# Designing a nanobody against PTS lactose/cellobiose transporter subunit IIA

The target was PTS lactose/cellobiose transporter subunit IIA from Eubacteriales.

Target sequence: MENLEITAVTLISNAGMAKSAAFEALQCVKSGSKEEAFKKLEEGDAYFSEAHRIHADLIQREAAGEDIKASLLMMHTEDQLNSAEMIRSLVRELIDVLI

Starting nanobody, numbered sequentially along the chain: QVQLVESGGGLVQAGGSLKVSCAASGRTFSDLSLAWFRQAPGKEREFVSGISFTGRTTYADSVKGRFTISRDNTKNTVSLQMDSLKPEDTAVYYCAAGYVFRKRLRNPDEYEYWGQGTQVTVSS

Predicted starting complex, target first:
Amino acid sequence: MENLEITAVTLISNAGMAKSAAFEALQCVKSGSKEEAFKKLEEGDAYFSEAHRIHADLIQREAAGEDIKASLLMMHTEDQLNSAEMIRSLVRELIDVLI
Amino acid sequence: QVQLVESGGGLVQAGGSLKVSCAASGRTFSDLSLAWFRQAPGKEREFVSGISFTGRTTYADSVKGRFTISRDNTKNTVSLQMDSLKPEDTAVYYCAAGYVFRKRLRNPDEYEYWGQGTQVTVSS
């Protein structure tokens, strides 16, 4: 039997790694390494895709009738996924506009 | 590795319109900035228009208001809509791509990947 708490933590961890990669990309640009910055953005996109995949699976399972209980931890998956996408978008704009 | 293929060139009368497109193959299109350059016989290659990886656009003064650059990250394409065409726009148009920031879109040395070009001819 799958432990939904472990699934939620895995989603949140990937979202966190996506945010970390975005901030590292910004740091790379500040030090003059544009190629490394884009590599970090790509790494961040990979982490975000995994978090999104986990979330999409949970949505599909609930739509199919599985009882996915609401909890503070499960609500946290939503805010972490949204913040990761927002930070990714903001960092890309900062890199493109300010540098 | 990225490969670029232009299409849509041709012959058009002055005052007319034409759309050129560039299809990219390979990964990471959404991280690439794209640009159009052109070269007329006997002249140096010149910047026409660019669009950054976040969608910011820049135009050469000679085409501003007449040309519109756009990108479609789902189709991996960049397009240049050319309106109010003049005989002076006659050139081979080249698609270019690279890891280029908005402020450097005009610089051809920033672009690693180039297409083979498509001819645009504007008759009087």
């Amino acid at each position: 039997m799958e432990n939904l708490e472990i699934t939620a933590v895995t989603l949140i961890s990937n979202a966190g790694m996506a945010k970390s990669a975005a901030f590292e990309a910004l740091q790379c640009v500040k030090s003059g390494s544009k190629e490394e910055a884009f590599k970090k953005l790509e790494e961040g996109d990979a982490y975000f895709s995994e978090a999104h995949r986990i979330h999409a699976d949970l949505i599909q399972r609930e739509a199919a009738g599985e009882d996915i209980k609401a909890s503070l931890l499960m609500m946290h998956t939503e805010d972490q996924l949204n913040s990761a996408e927002m930070i990714r978008s903001l960092v890309r704009e900062l890199i493109d506009v300010l540098i | 590795q990225v490969q670029l293929v232009e299409s849509g060139g041709g012959l058009v009368q002055a005052g007319g319109s034409l759309k050129v497109s560039c299809a990219a193959s390979g990964r990471t299109f959404s991280d690439l900035s794209l640009a159009w350059f052109r070269q007329a016989p006997g002249k140096e290659r010149e910047f026409v228009s660019g669009i950054s990886f976040t969608g910011r656009t820049t135009y050469a003064d000679s085409v501003k208001g007449r040309f519109t650059i756009s990108r479609d990250n789902t189709k991996n394409t960049v397009s240049l809509q050319m309106d109010s065409l003049k005989p002076e726009d006659t050139a081979v148009y080249y698609c270019a791509a690279g890891y280029v920031f908005r402020k450097r879109l005009r610089n051809p040395d920033e672009y690693e990947y180039w297409g083979q070009g498509t001819q645009v001819t504007v008759s009087s």

All structures and binding effects described here were computed, and none was measured.

## The CDR2 and CDR3 loops

Trial 1 combined p.Ser52Asn in the binder's CDR2 with p.Lys103Met in its CDR3, and predicted affinity was lower than for the starting design. The first edit exchanged a small hydroxyl for a longer amide, and the second replaced a positive charge with a hydrophobic side chain. Neither design could be placed reliably on the target, so contacts offered no explanation. The starting design remained the running best.

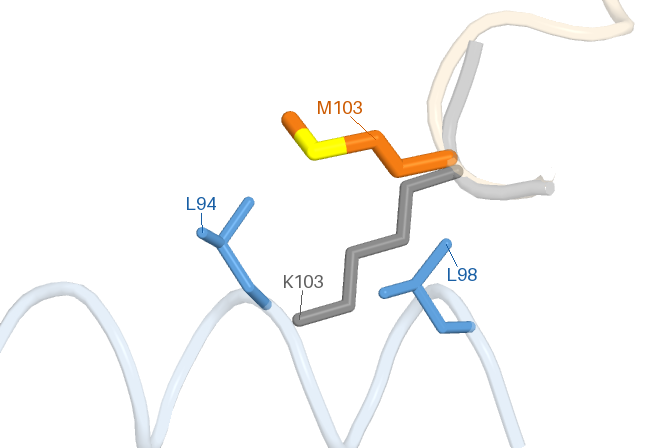
The p.Lys103Met site near target Leu94 and Leu98, with the old binder laid onto the new pose; close-ups show old side chains in gray, new ones in orange and target residues in blue. Each close-up shows one of several predicted models, with close polar atoms joined by dashes; the description keeps to bonds found in a majority of the models.

Trial 2 made p.Thr54Trp in CDR2, and the predicted effect was negative. A small polar residue became a large aromatic one, but the position of the binder was uncertain both before and after, so the loss could not be traced to any interaction. The edit was dropped.

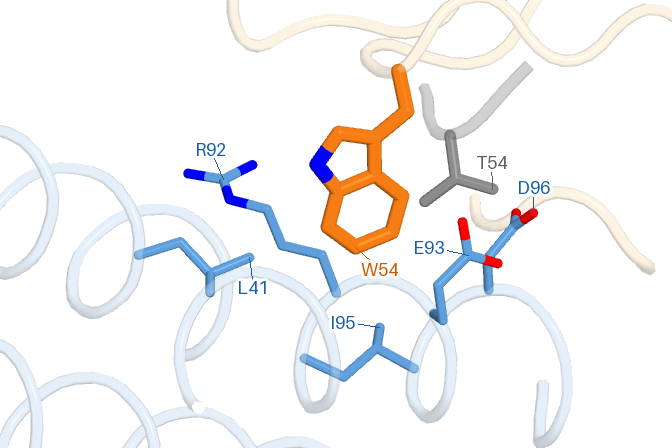
The p.Thr54Trp edit with target Leu41, Arg92, Glu93, Ile95 and Asp96.

In trial 3, p.Phe101Val in CDR3 made the modelled interface improve greatly. With phenylalanine the binder had no well-defined placement. With valine it did, and Val101 rested against target Phe38, Ile95 and Asp96. Phe38 and Ile95 offered a hydrophobic surface formed by separate helices. A compact, branched side chain plausibly fitted there while letting the rest of the loop approach, where a ring may have been too bulky. This variant became the running best.

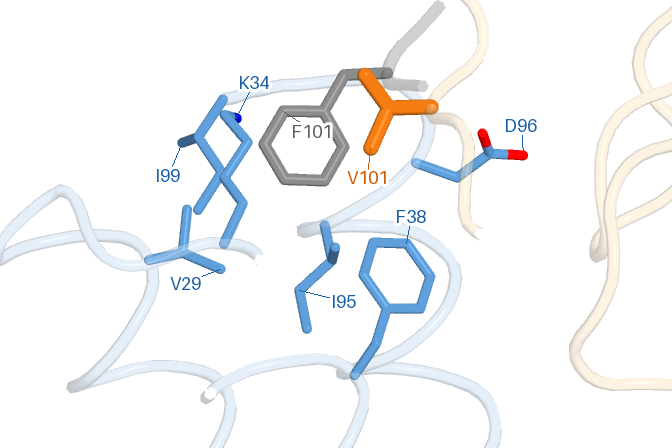
The p.Phe101Val edit with target Val29, Lys34, Phe38, Ile95, Asp96 and Ile99.

Trial 4 paired p.Arg56Lys in CDR2 with p.Arg102Lys in CDR3, and predicted affinity rose. Binder Lys56 did what the arginine had done, forming a salt bridge with target Glu93 and lying against Val97. Binder Lys102 kept the main-chain hydrogen bonding to target Asp96 and the contact with Val97, although it no longer packed against Asp96. Elsewhere, binder Arg104 ceased to sit close to the similarly charged target Lys34.

Both edits preserved the positive charge that suited this acidic stretch of the target, and relief of the repulsion at Lys34 may have contributed to the gain. Neither was tested alone, so the credit belonged to the pair. Both were carried forward.

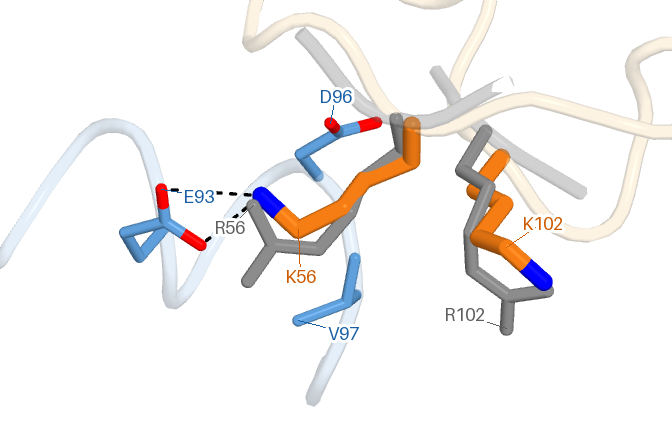
The p.Arg56Lys and p.Arg102Lys edits with target Glu93, Asp96 and Val97.

## The surface around target Phe38 and Arg92

With p.Tyr99Val in CDR3, the variant in trial 5 was predicted to bind worse than the running best. Binder Tyr99 had lain against target Phe38 and made a hydrogen bond from its main chain to target Lys34. Valine touched both residues but lacked that bond. Other contacts shifted too: binder Asp31 met target Phe38 and moved away from target Asp45, while binder Thr54 met target Glu93. These changes did not compensate, perhaps because an aromatic ring covered Phe38 better than a short aliphatic group could. Tyrosine stayed.

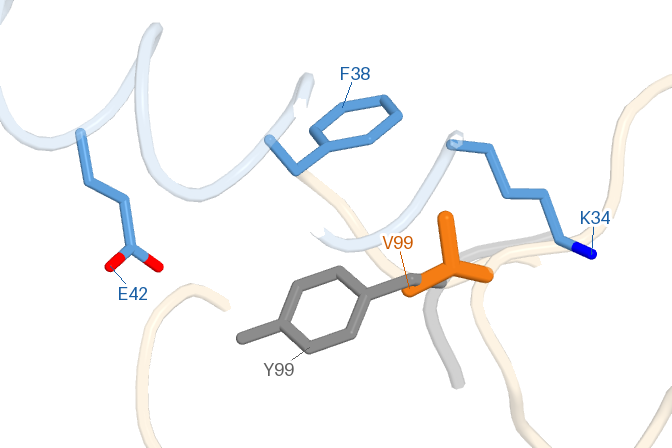
The p.Tyr99Val edit with target Lys34, Phe38 and Glu42.

Trial 6 introduced p.Asp31Gln in CDR1 together with p.Thr54His in CDR2, and predicted affinity fell sharply. In the running best, binder Asp31 formed a salt bridge with target Arg92 but also sat near the negative charge of target Asp45. Binder Thr54 nestled against target Arg92 and Asp96 and hydrogen-bonded to the latter. The variant had no dependable binding position. Glutamine removed the charge behind both the attraction and the repulsion, and histidine put a ring where a small hydroxyl had served. Either could have been responsible, and neither was kept.

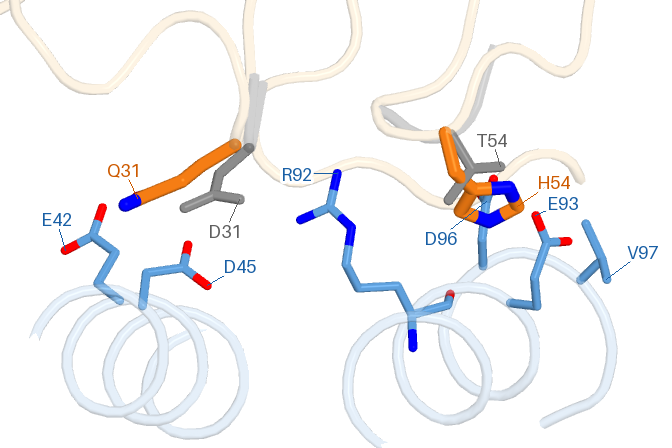
The p.Asp31Gln and p.Thr54His edits, overlaid on the earlier pose, with target Glu42, Asp45, Arg92, Glu93, Asp96 and Val97.

Trial 7 tested p.Phe53Tyr in CDR2, and the modelled interface deteriorated substantially. Binder Phe53 had fitted among target Phe38, Arg92, Ile95 and Asp96, with its main chain hydrogen-bonded to Arg92. Tyrosine lost that bond and the contact with Ile95, instead forming hydrogen bonds to the main chain of Arg92 and Asp96. Binder Thr54 also came up against target Glu93. The likely reading was that accommodating the hydroxyl displaced the ring from its hydrophobic seat, at a cost the new hydrogen bonds did not repay. Phenylalanine was retained.

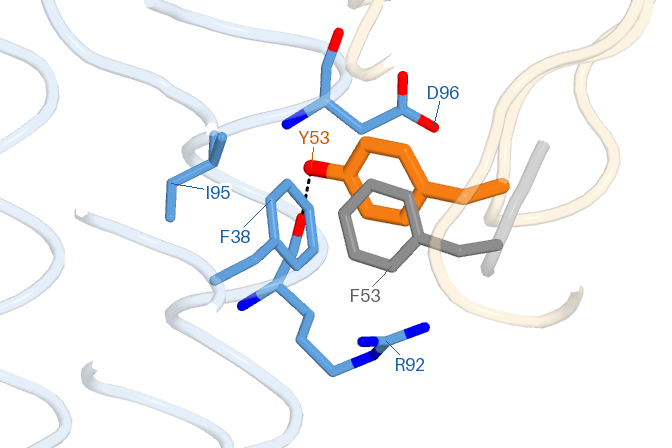
The p.Phe53Tyr edit with target Phe38, Arg92, Ile95 and Asp96.

## CDR3 and the adjoining CDR2 contacts

In trial 8, p.Val100Ile in CDR3 left predicted affinity essentially unchanged. Like the valine, the isoleucine only grazed target Phe38 and Asp96, so its extra carbon found little to bury. The main-chain hydrogen bond from binder Tyr99 to target Lys34 disappeared without an evident penalty. That suggested the bond was dispensable, and that its loss alone was a poor explanation for trial 5. The running best kept Val100.

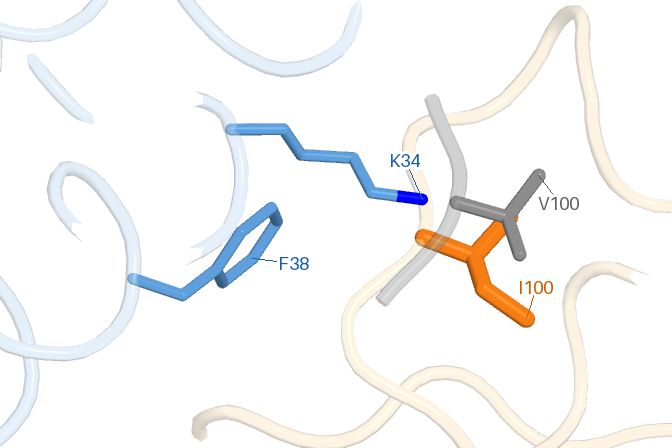
The p.Val100Ile edit with target Lys34 and Phe38.

Trial 9 made p.Lys103Val in CDR3, with a strongly negative predicted effect. Binder Lys103 had hydrogen-bonded to the main chain of target Ile99, the last residue of the target sequence. After the edit, the binder could no longer be located with any certainty. Valine had neither the reach nor the amino group for such a bond, so the lysine may have tethered this edge of the interface. Methionine, also nonpolar, had been part of the unfavorable pair in trial 1, though that was only weak support. Lysine stayed.

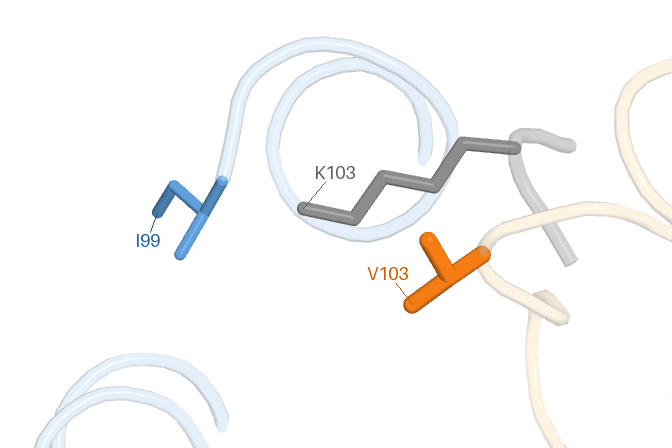
The p.Lys103Val edit, overlaid on the earlier pose, with target Ile99.

For p.Phe53Val in CDR2, the edit in trial 10, predicted affinity was much lower. The phenylalanine had spanned target Phe38, Arg92, Ile95 and Asp96, whereas the valine variant yielded no trustworthy complex. Valine was hydrophobic but probably too short to bridge the helices. The same substitution had helped at binder position 101, against several of the same target residues, so the preferred size evidently depended on the position from which the side chain approached. The edit was discarded.

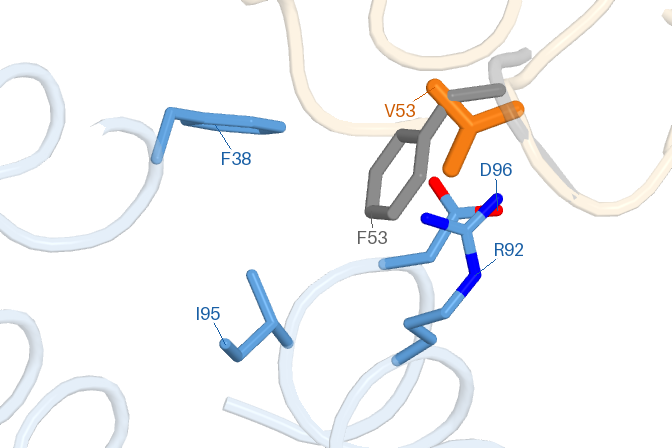
The p.Phe53Val edit, overlaid on the earlier pose, with target Phe38, Arg92, Ile95 and Asp96.

Trial 11 joined p.Thr54Arg in CDR2 to p.Tyr99Val in CDR3, and the variant was predicted to bind far worse. Binder Thr54 had contacted target Arg92 and Asp96, and binder Tyr99 had contacted target Lys34 and Phe38, but the new model was too uncertain to assign contacts. Because p.Tyr99Val alone had done less damage and left a defined complex, the arginine probably added to the loss. It may have been too large for the site or been repelled by target Arg92. Size would also fit the results with tryptophan and histidine at this position. Neither edit was carried forward.

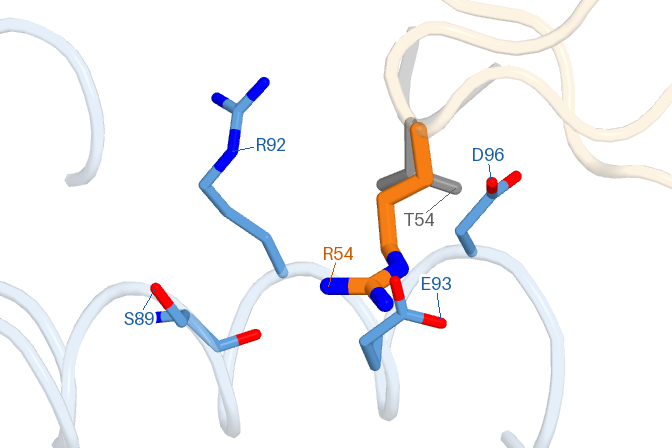
The p.Thr54Arg edit, overlaid on the earlier pose, with target Ser89, Arg92, Glu93 and Asp96.

## CDR1 and the neighboring hydrophobic surface

Trial 12 made p.Asp31Val in CDR1, and predicted affinity was higher. Binder Asp31 had been caught between attraction to target Arg92 and repulsion from target Asp45. Valine gave up both and settled against target Leu41 and Glu42. In addition, binder Ser30 gained a hydrogen bond to Asp45, and binder Phe53 extended its contacts to Leu41.

The salt bridge was apparently worth less than the hydrophobic contact and the closer fit of the neighboring residues. Glutamine had also removed the charge in trial 6, but it was longer and polar, and its effect could not be separated from the accompanying edit. The Val31 variant became the running best.

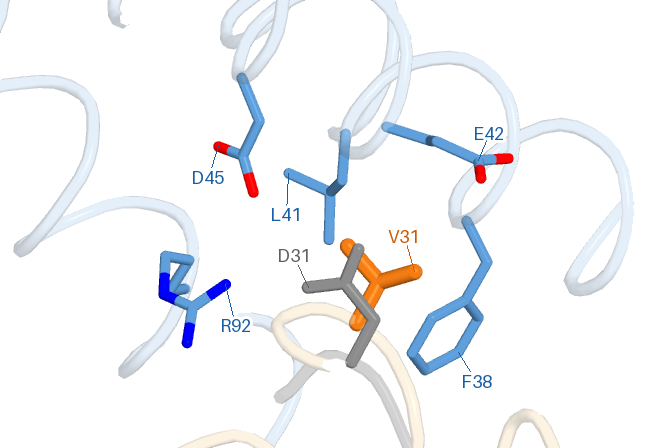
The p.Asp31Val edit with target Phe38, Leu41, Glu42, Asp45 and Arg92.

Trial 13 combined p.Phe53Leu in CDR2 with p.Val100Leu in CDR3, and predicted affinity fell steeply. Binder Phe53 had by then been touching target Phe38, Leu41, Arg92, Ile95 and Asp96, while binder Val100 made only glancing contact with Phe38 and Asp96. With both leucines, no reliable arrangement of the complex emerged. Loss of the ring was the more obvious suspect, but this trial could not apportion the effect. Both edits were dropped.

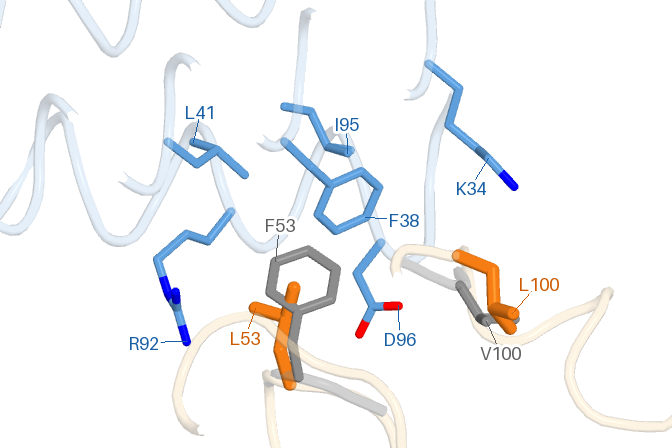
The p.Phe53Leu and p.Val100Leu edits, overlaid on the earlier pose, with target Lys34, Phe38, Leu41, Arg92, Ile95 and Asp96.

With p.Val31Pro in CDR1, in trial 14, the modelled interface deteriorated severely. Proline kept the valine's contact with target Glu42 but lost Leu41. The changes spread along the loop: binder Thr28 no longer packed against Glu42, and binder Ser30 lost its hydrogen bonds to target Asp45 and Arg92. Binder Tyr99 gained packing and a hydrogen bond with Glu42, which did not offset this. Proline restricts the main chain and lacks an amide hydrogen, so it probably bent CDR1 out of its fitting shape. Valine stayed.

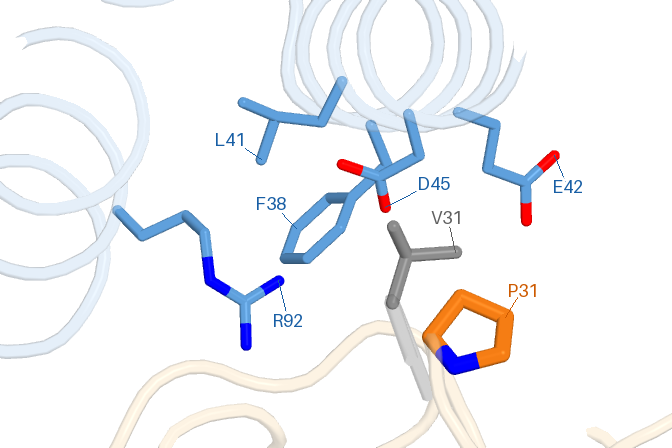
The p.Val31Pro edit with target Phe38, Leu41, Glu42, Asp45 and Arg92.

Trial 15 tested p.Phe53Leu alone, and predicted affinity was far lower. In place of the phenylalanine's broad contact with target Phe38, Leu41, Arg92, Ile95 and Asp96, there was no settled binding geometry. Leucine was larger than valine but still lacked a flat aromatic face. Together with the tyrosine result, this pointed to a site that needed both the shape of the ring and its nonpolar tip. The running best was unchanged.

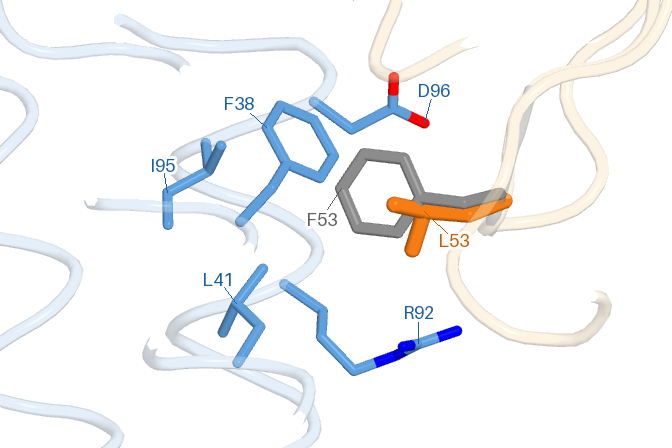
The p.Phe53Leu edit, overlaid on the earlier pose, with target Phe38, Leu41, Arg92, Ile95 and Asp96.

Trial 16 isolated p.Val100Leu, and the predicted effect was large and negative. The valine had only brushed target Phe38 and Asp96, yet its replacement left the binder's placement unresolved, so direct contacts did not explain the result. Valine and the tolerated isoleucine both branch at the beta carbon, whereas leucine branches farther out. That early branching may have helped hold CDR3 in shape, although isoleucine had been tested before Val31 was introduced. Each edit of trial 13 had thus been highly unfavorable by itself, and valine was kept.

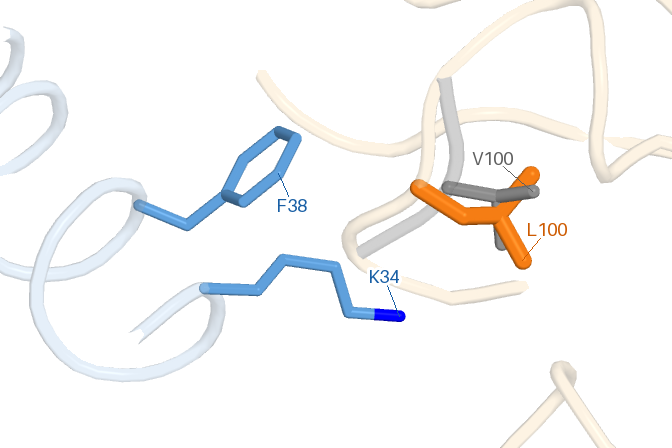
The p.Val100Leu edit, overlaid on the earlier pose, with target Lys34 and Phe38.

## The complex as a whole

The best design overall came from trial 12 and carried p.Asp31Val, p.Arg56Lys, p.Phe101Val and p.Arg102Lys. It was predicted to bind far better than the starting design, with a well-defined interface.

Final sequence: QVQLVESGGGLVQAGGSLKVSCAASGRTFSVLSLAWFRQAPGKEREFVSGISFTGKTTYADSVKGRFTISRDNTKNTVSLQMDSLKPEDTAVYYCAAGYVVKKRLRNPDEYEYWGQGTQVTVSS

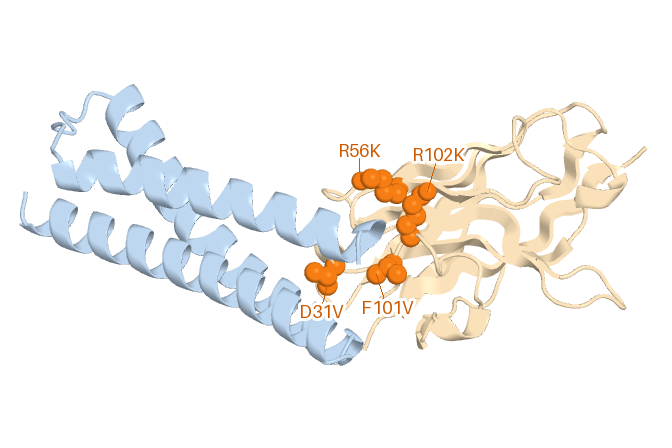
The whole final complex, with the target in pale blue, the binder in pale orange and side chains that differ from the start as orange spheres.

## What this target wants from a binder

The predictions favored nonpolar side chains of closely matched size over target Phe38, Leu41 and Ile95. On the binder, that meant phenylalanine at 53, valine at 101 and 31, and tyrosine at 99. They also favored a beta-branched residue at 100, despite its slight contact.

Polar contacts surrounded this core in the model. Target Asp96 was hydrogen-bonded by binder Ser52, Thr54 and the main chain of Lys102. Binder Lys56 paired with target Glu93, and binder Lys103 was preferred over valine near the end of the target chain. Binder Arg27 and Thr28 engaged target Glu42, Ser30 reached target Asp45 and Arg92, and Glu110 paired with target Lys34, although these last binder positions were never varied.

The predictions argued against tyrosine, leucine or valine at binder position 53, phenylalanine at 101, leucine at 100, valine at 99 or 103, and aspartate or proline at 31. Large side chains at 54 also looked unfavorable, on less direct evidence. Overall, they favored a well-fitted hydrophobic core and preserved loop shapes over an additional hydrogen bond or salt bridge.